Client: The chemistry at this site pulls two ways. Oily side chains (valine, isoleucine, phenylalanine) lie mostly along helices, with glutamates and an asparagine set among them. A binder must cover the grease without burying acids unpaired. The target is a plasmid stabilization system protein from Cytophagales, perhaps one domain of it; the binder is a nanobody.

Target sequence: MQYHFEVKEEAADEISDAFTWYEGQKEGLGVEFVNLLEGYFNRITENPLLYPIGSGEERVAVLKRFPYKVVYGIEKETIVVYAVFHTSRNPEDLER

Starting binder sequence: EVQLVESGGGLVQAGGSLRLSCVASGITFSKDTLAWYRQPPGNERDWVATIFSFLTFIADSVKGRFTVSRDNAKNTLYLQMNSLEPEDTATYYCWDYNSDIWGQGTLVTVSS

The two are predicted to dock like this:
């Protein structure tokens, strides 16, 4: 089963903002960020149910190495990335 | 031998268009992350555009005027530059992130 893959404009803007910020820190770091992120996109494309449901029917993949998460869902035969957020860093949210 | 070779630069009037090409040899970059950077005379190198597997990003300063694309059959990365401004004058470089190889650059000069 092959899914179409879509990144909503709002999510694309969020990724672009993160990319620009990382490139401003070090040339090439933004590229590293998006390459890792697209590794998650590839895994999602191979198995859309891989990551847990966060809210409603939306699923959440938490990135390693970068403090971001991907919020996505499945609409018919299309995987839709709704958001790419900076993860909250609240010590009370870190479970054992 | 692995090489990236840019071409298509030259002298152009403001408002004009150019299409840059970056051809890879010795590697296949069909799944690679590829980027365009530019270095204006006397200034630091600036990011212009990056094409990934799913996503493409264009720097805000050229958004709406520049488009990046690739042709995997020709192992070629393109930068379409429209509505050129004197501020776009720079040496343009292509970069393959996966191999960490840069091209030699191609000079674009935009005259008023």
């Amino acid at each position: 089963m092959q899914y179409h893959f879509e990144v909503k404009e709002e999510a694309a803007d969020e990724i672009s903002d993160a990319f620009t910020w990382y490139e401003g820190q070090k040339e090439g770091l933004g590229v590293e960020f998006v390459n890792l992120l697209e590794g998650y996109f590839n895994r999602i494309t191979e198995n859309p149910l891989l990551y847990p449901i966060g809210s409603g029917e939306e699923r959440v993949a938490v990135l390693k190495r970068f403090p971001y998460k991907v919020v996505y869902g499945i609409e018919k035969e299309t995987i839709v990335v709704y958001a790419v957020f900076h993860t909250s860093r609240n010590p009370e949210d870190l479970e054992r | 031998e692995v090489q990236l070779v840019e071409s298509g630069g030259g002298l152009v009037q403001a408002g004009g268009s150019l299409r840059l090409s970056c051809v890879a040899s010795g590697i296949t970059f069909s799944k690679d992350t590829l980027a365009w950077y530019r270095q204006p005379p006397g200034n630091e190198r600036d990011w212009v555009a990056t094409i990934f597997s799913f996503l493409t990003f264009i720097a805000d300063s050229v958004k709406g005027r520049f488009t990046v694309s690739r042709d995997n059959a020709k192992n070629t990365l393109y930068l379409q530059m429209n509505s050129l401004e004197p501020e776009d004058t720079a040496t343009y470089y292509c970069w393959d992130y996966n191999s960490d190889i840069w091209g030699q650059g191609t000079l674009v000069t935009v005259s008023s």

Consultant: Both chains are numbered sequentially as shown, not by an antibody scheme. Everything here about structure and binding is computed from models; no experiment has tested it. In the starting pose, the binder's framework Arg45 forms a salt bridge with the target's Glu27, and its framework Trp47 covers the target's Phe19. The CDRs handle most of the rest.

Client: Start with Leu55Thr/Tyr97Arg. In CDR2, Leu55 packs against the target's Val7 and Ile15; in CDR3, Tyr97 covers the target's Val31, Glu32 and Asn35. What does the pair do to affinity?

Consultant: It lowers it sharply, by prediction, so the parent stays. The model settles on no reliable pose, leaving no new contacts to read. Both mutations remove hydrophobic surface, a plausible cause, but the pair can't be split.

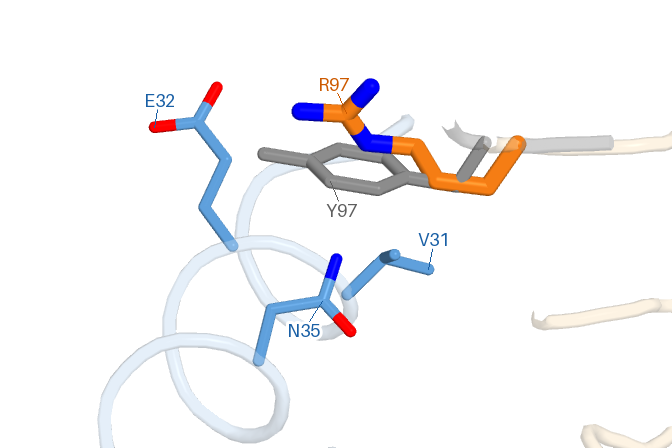
Close-up of Tyr97Arg, old side chain gray and new one orange, with the target's Val31, Glu32 and Asn35 in blue. In every panel, a dashed line is a polar contact in that particular model; only those that persist from model to model count as bonds in the text.

Client: Next, Phe54His. Phe54, in CDR2, sits against the target's Phe5, Glu38, Phe41 and Asn42. Does the mutation leave binding affinity intact?

Consultant: No, predicted affinity drops heavily, and the parent is unchanged. Again no trustworthy pose emerges. Histidine is still aromatic but more polar, which probably suits the two target phenylalanines poorly.

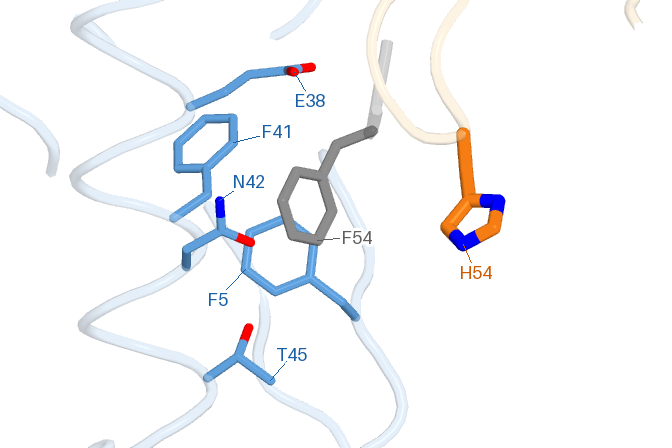
Close-up of Phe54His, laid onto the earlier design's pose, near the target's Phe5, Glu38, Phe41, Asn42 and Thr45.

Client: Ser53Gly/Tyr97Phe, then. The backbone of Ser53, in CDR2, hydrogen-bonds the target's Glu38, and Tyr97 has the contacts already described. Does this weaken the interaction?

Consultant: Yes, the model expects a plainly weaker interaction, so the parent stays. Phe97 keeps all three of Tyr97's neighbors, while Gly53 only grazes Glu38. The binder's Phe57 also gains contact with the target's Phe19. Loss of the tyrosine hydroxyl may matter, but the contacts don't show it, and the glycine came along too.

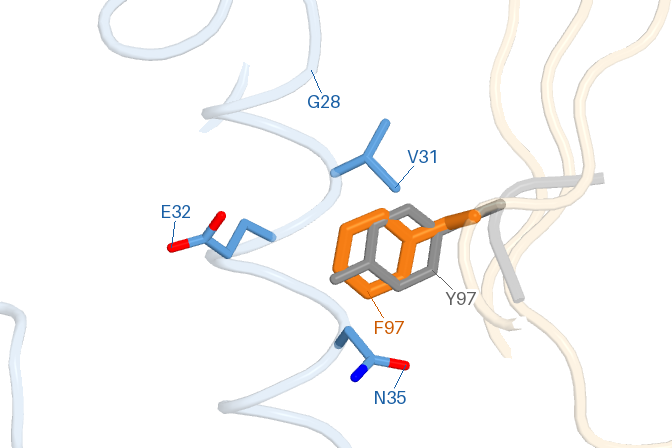
Close-up of Tyr97Phe beside the target's Gly28, Val31, Glu32 and Asn35.

Client: Consider a statement: Ser30Asp would impair recognition of the target. Ser30, in CDR1, has no steady target contact. True?

Consultant: Not true; predicted recognition holds about steady, and the parent is retained. Asp30 touches nothing steadily either. The model does lose Tyr37's contacts with the target's Glu23 and Glu27, and the Arg45 salt bridge. Why that costs so little isn't clear from the contacts.

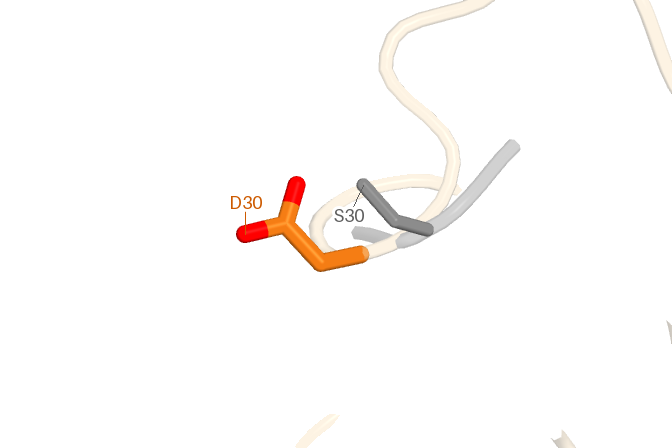
Close-up of Ser30Asp, with no target residue close enough to be drawn.

Client: Now two larger side chains in CDR2: Thr50Phe/Leu55Trp. Thr50 only brushes the target's Phe19 and Val31; Leu55 packs on Val7 and Ile15. What happens to affinity?

Consultant: Nothing meaningful, by prediction, and the parent stays. Phe50 now packs firmly on Phe19 and Val31, and Trp55 reaches Val7, Ala12, Ile15, Glu38 and Phe41. Phe57 gains Phe19 as well. But in CDR3, Trp95 loses the target's Gly28 and Val31, and Tyr97 loses Glu32. The gains and losses probably offset each other.

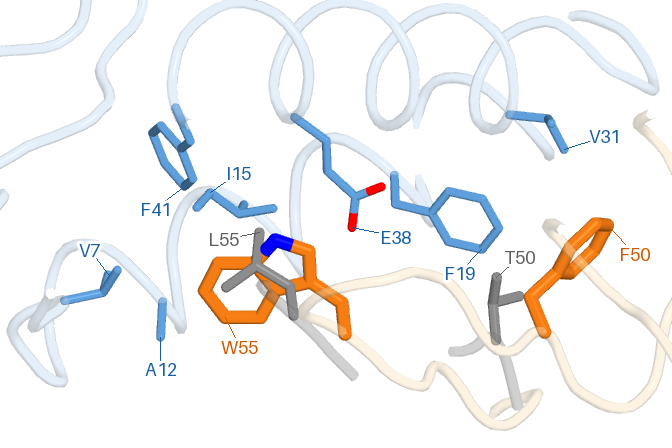
Close-up of Thr50Phe/Leu55Trp near the target's Val7, Ala12, Ile15, Phe19, Val31, Glu38 and Phe41.

Client: Tyr97Asn comes alone, replacing the ring that rests on Val31, Glu32 and Asn35. Is affinity left intact?

Consultant: No, a large drop is predicted, and the parent stands. The model finds no dependable pose. Asparagine is polar and much smaller, so it likely can't cover what tyrosine does.

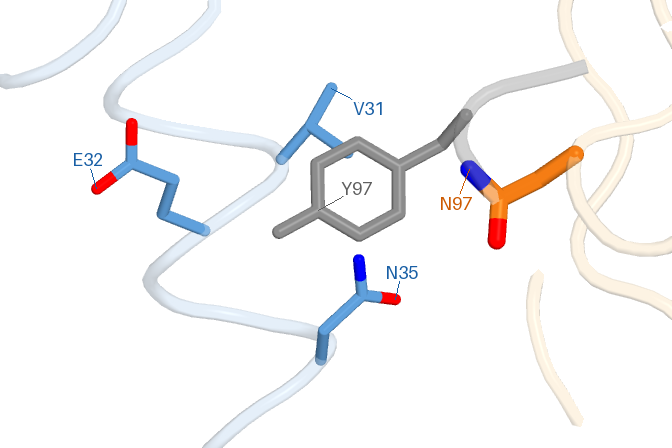
Close-up of Tyr97Asn near the target's Val31, Glu32 and Asn35.

Client: Ser53His would put a ring where a small residue's backbone bonds to Glu38. Does it weaken the interaction?

Consultant: Yes, the interaction is predicted to be weaker, and the parent doesn't change. His53 packs on the target's Phe5 and Phe41, but the whole pose shifts. Thr33 loses its hydrogen bond to the target's Asn35, Tyr37 loses Glu23 and Glu27, and the binder's Asp46 ends up near Glu27, a like charge. The bulk of histidine may be what forces the shift.

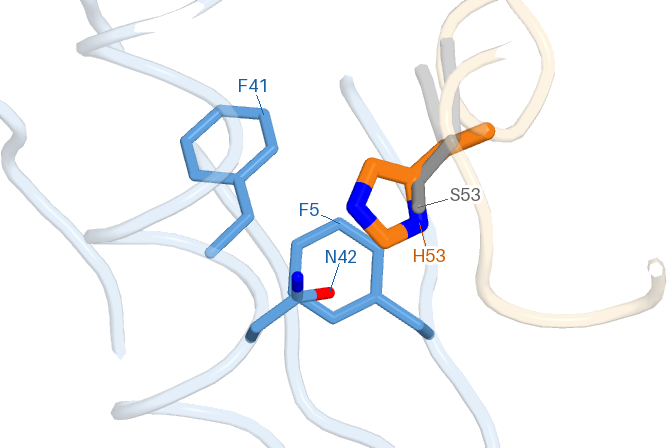
Close-up of Ser53His, with the old binder laid onto the new pose, near the target's Phe5, Phe41 and Asn42.

Client: Another statement: Thr33Leu/Tyr97Val would impair recognition. In CDR1, Thr33 packs on the target's Val31 and hydrogen-bonds Asn35; Tyr97 covers Val31, Glu32 and Asn35. True?

Consultant: True; recognition is predicted to be badly impaired, and the parent remains. No pose can be relied on. Leucine can't replace threonine's side-chain hydrogen bond, and valine has no ring, but the variant doesn't say which loss counts more.

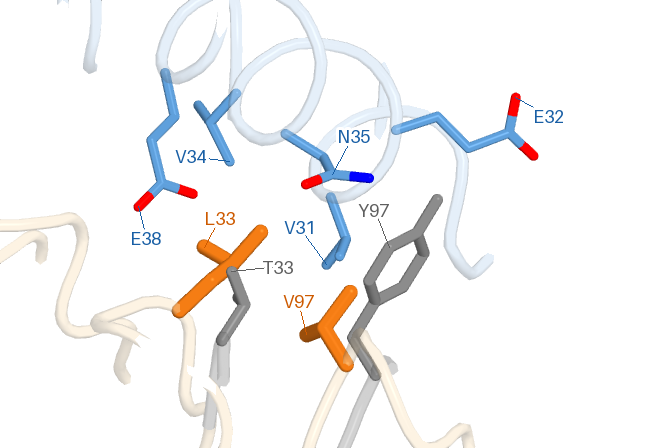
Close-up of Thr33Leu/Tyr97Val near the target's Val31, Glu32, Val34, Asn35 and Glu38.

Client: Phe54Met/Ser99Asn. Phe54 touches Phe5, Glu38, Phe41 and Asn42; Ser99, in CDR3, has no steady contact. What does this do to affinity?

Consultant: It raises it, by prediction, and this variant becomes the parent. Met54 keeps Phe5, Glu38 and Phe41, and its backbone hydrogen-bonds Glu38. Asn99 still touches nothing steadily. Elsewhere, Thr50 gains Val31, Leu55 gains Glu38 and Phe57 gains Phe19. Methionine is flexible and hydrophobic, which may help it fit, though the two mutations weren't separated.

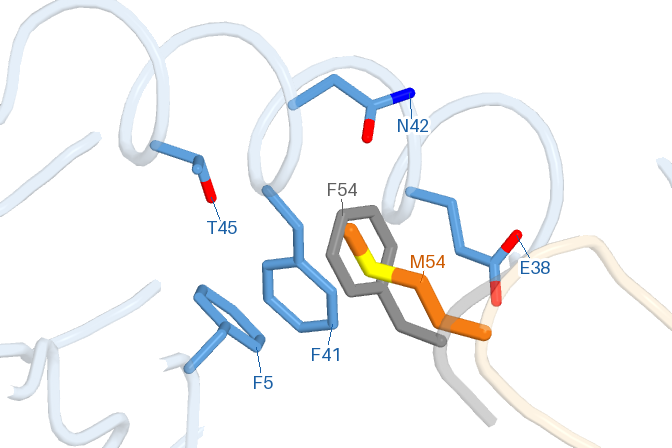
Close-up of Phe54Met near the target's Phe5, Glu38, Phe41, Asn42 and Thr45.

Client: From that parent, Met54Leu. Met54 has the contacts just listed. Does affinity stay intact?

Consultant: Yes, roughly, by prediction; the parent keeps methionine. Leu54 retains the backbone hydrogen bond to Glu38 and the packing on Glu38 and Phe41, but loses Phe5. Both side chains are hydrophobic and ringless, which may be why they look interchangeable.

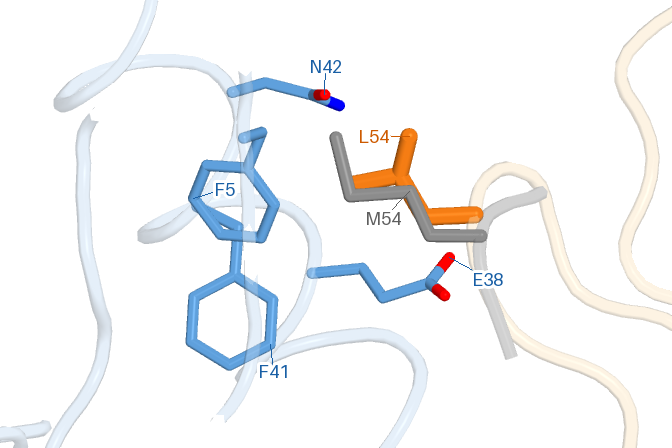
Close-up of Met54Leu near the target's Phe5, Glu38, Phe41 and Asn42.

Client: Thr33Val/Phe52Trp. Thr33 hydrogen-bonds Asn35, and Phe52, in CDR2, packs on the target's Phe19, Val31, Val34, Asn35 and Glu38. Is the interaction weakened?

Consultant: Yes, it is predicted to weaken, so the parent holds. Val33 packs on Val31 but loses the bond to Asn35. Trp52 moves to Ile15, Val34, Leu37, Glu38 and Phe41, with a hydrogen bond to Glu38. Tyr37 loses its packing on Glu23 and its bond to Gly28's backbone, while Thr50 trades Val31 for Phe19. The unpaired Asn35 is one likely cost, but Trp52 can't be cleared.

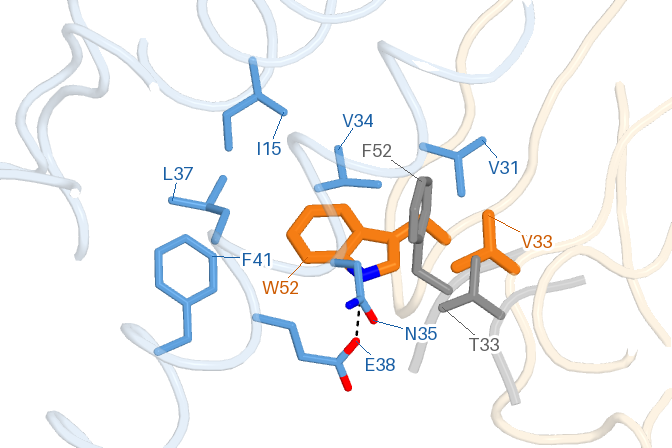
Close-up of Thr33Val/Phe52Trp near the target's Ile15, Val31, Val34, Asn35, Leu37, Glu38 and Phe41.

Client: Tyr97Lys would place a positive charge near Glu32, where the tyrosine covers Val31, Glu32 and Asn35. It would impair recognition, true?

Consultant: True, and the predicted loss is large; the parent stays. No pose is reliable. Attraction to Glu32 apparently can't make up for the lost aromatic surface.

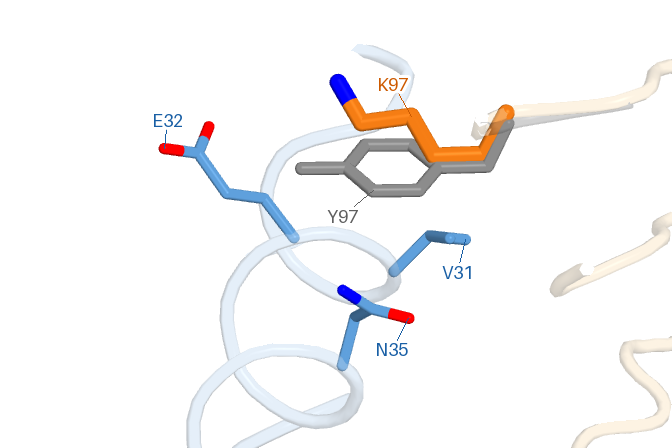
Close-up of Tyr97Lys, laid onto the earlier design's pose, near the target's Val31, Glu32 and Asn35.

Client: Phe57Ile, in CDR2. Phe57 packs on the target's Ile15, Ser16, Phe19 and Val34. What does the mutation do to affinity?

Consultant: It raises it, by prediction, and Ile57 joins the parent. Ile57 itself touches only Ser16 and Phe19. Around it, Thr33 packs on Asn35, Ser53 on Glu38 and Thr50 on Phe19, while Thr50 loses Val31 and Phe52 loses Val31 and Asn35. The smaller side chain may let its neighbors settle better.

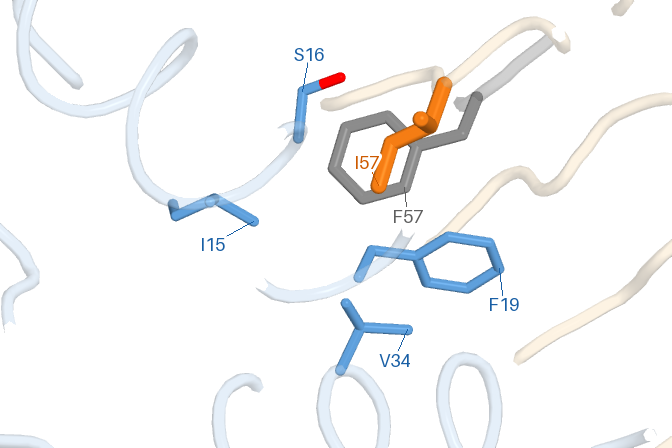
Close-up of Phe57Ile near the target's Ile15, Ser16, Phe19 and Val34.

Client: Tyr97Asp puts an acid where tyrosine covers Val31, Glu32 and Asn35. Is affinity intact?

Consultant: No, a large drop is predicted, and the parent is kept. Asp97 packs on Val31 and hydrogen-bonds Asn35, but loses Glu32. Thr33's packing on Asn35, Tyr37's bond to Gly28's backbone and Trp95's contact with Gly28 go too. Repulsion between Asp97 and Glu32 is a likely contributor.

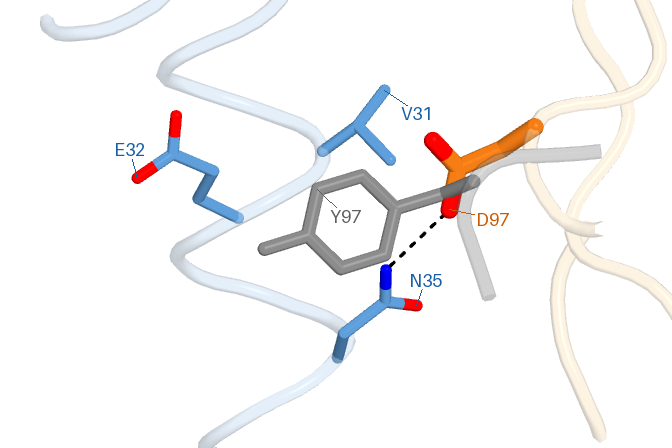
Close-up of Tyr97Asp near the target's Val31, Glu32 and Asn35.

Client: Ser53Gly returns, this time alone. In this parent, Ser53 packs on Glu38 and its backbone hydrogen-bonds the same residue. Does the mutation weaken the interaction?

Consultant: No, the interaction is predicted to tighten, and Gly53 enters the parent. Yet Gly53 barely meets Glu38, so the listed contacts don't explain the gain. Relief of crowding beside the acid is one possibility.

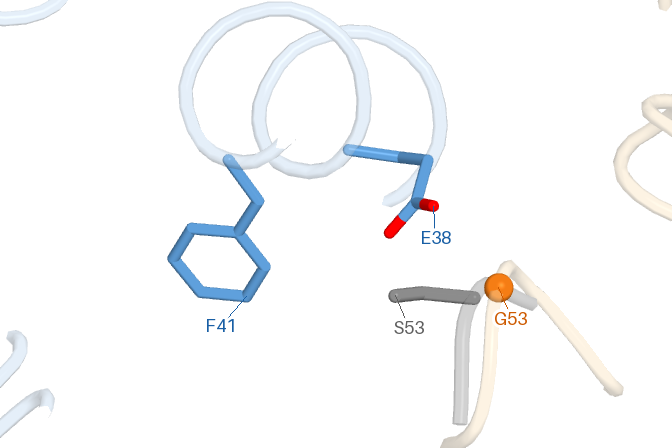
Close-up of Ser53Gly near the target's Glu38 and Phe41.

Client: And Tyr97Met, swapping the ring over Val31, Glu32 and Asn35 for a flexible chain. It would impair recognition, true?

Consultant: True; recognition is predicted to be plainly impaired, and the parent stands. Met97 touches the same three residues, and Thr50 even gains Val31. The contact list doesn't account for the loss; tyrosine's ring and hydroxyl are the obvious things missing.

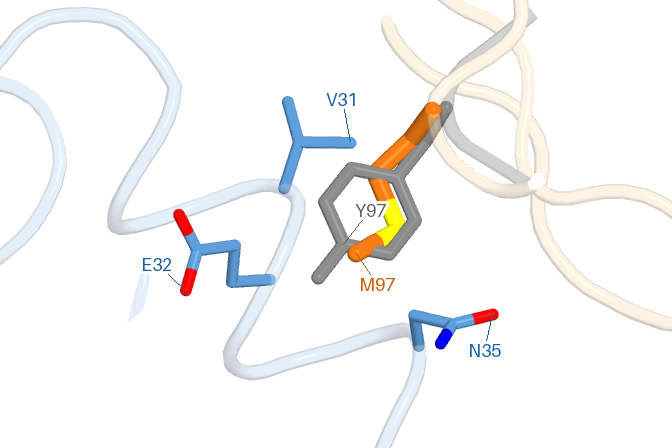
Close-up of Tyr97Met near the target's Val31, Glu32 and Asn35.

Client: Which design finishes best?

Consultant: The one with Ser53Gly, Phe54Met, Phe57Ile and Ser99Asn, predicted to bind far better than the start.

Final binder sequence: EVQLVESGGGLVQAGGSLRLSCVASGITFSKDTLAWYRQPPGNERDWVATIFGMLTIIADSVKGRFTVSRDNAKNTLYLQMNSLEPEDTATYYCWDYNNDIWGQGTLVTVSS

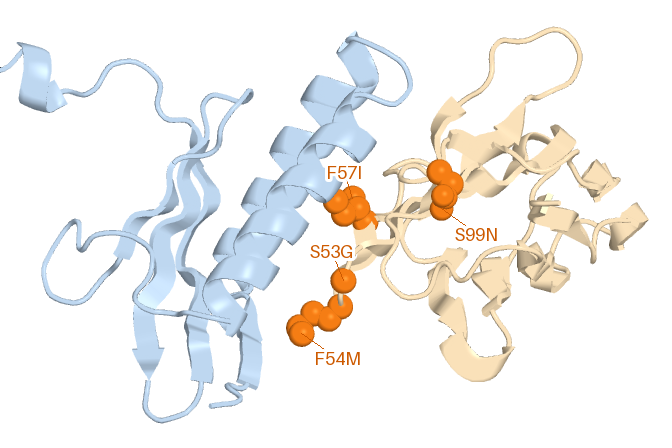
The whole final complex, target pale blue and binder pale orange, with the side chains that differ from the start as orange spheres.

Client: So what does this target want from a binder?

Consultant: The predictions favor tyrosine at 97, over Val31, Glu32 and Asn35. Every replacement tried there does worse, alone or paired: charged, small polar or aliphatic. Even phenylalanine falls short, though it was tested only alongside Ser53Gly.

Position 33 seems to want a small side chain that can hydrogen-bond Asn35; leucine and valine appear only in losing pairs. Position 54 favors a flexible hydrophobic residue, methionine or leucine, and not histidine. Position 57 prefers isoleucine to phenylalanine. Position 53 favors glycine in the later parent and tolerates histidine poorly. At 55, a hydrophobic residue facing Val7 looks sensible, but the evidence comes from pairs.

In the final model, Arg45 pairs with Glu27, Tyr37 bonds to Glu23 and Gly28's backbone, Trp47 covers Phe19 and Trp95 covers Val31. None of these four was mutated, so keeping them is prudent rather than proven. Above all, avoid trading the ring at 97 for charge, and don't assume that more contacts mean tighter predicted binding.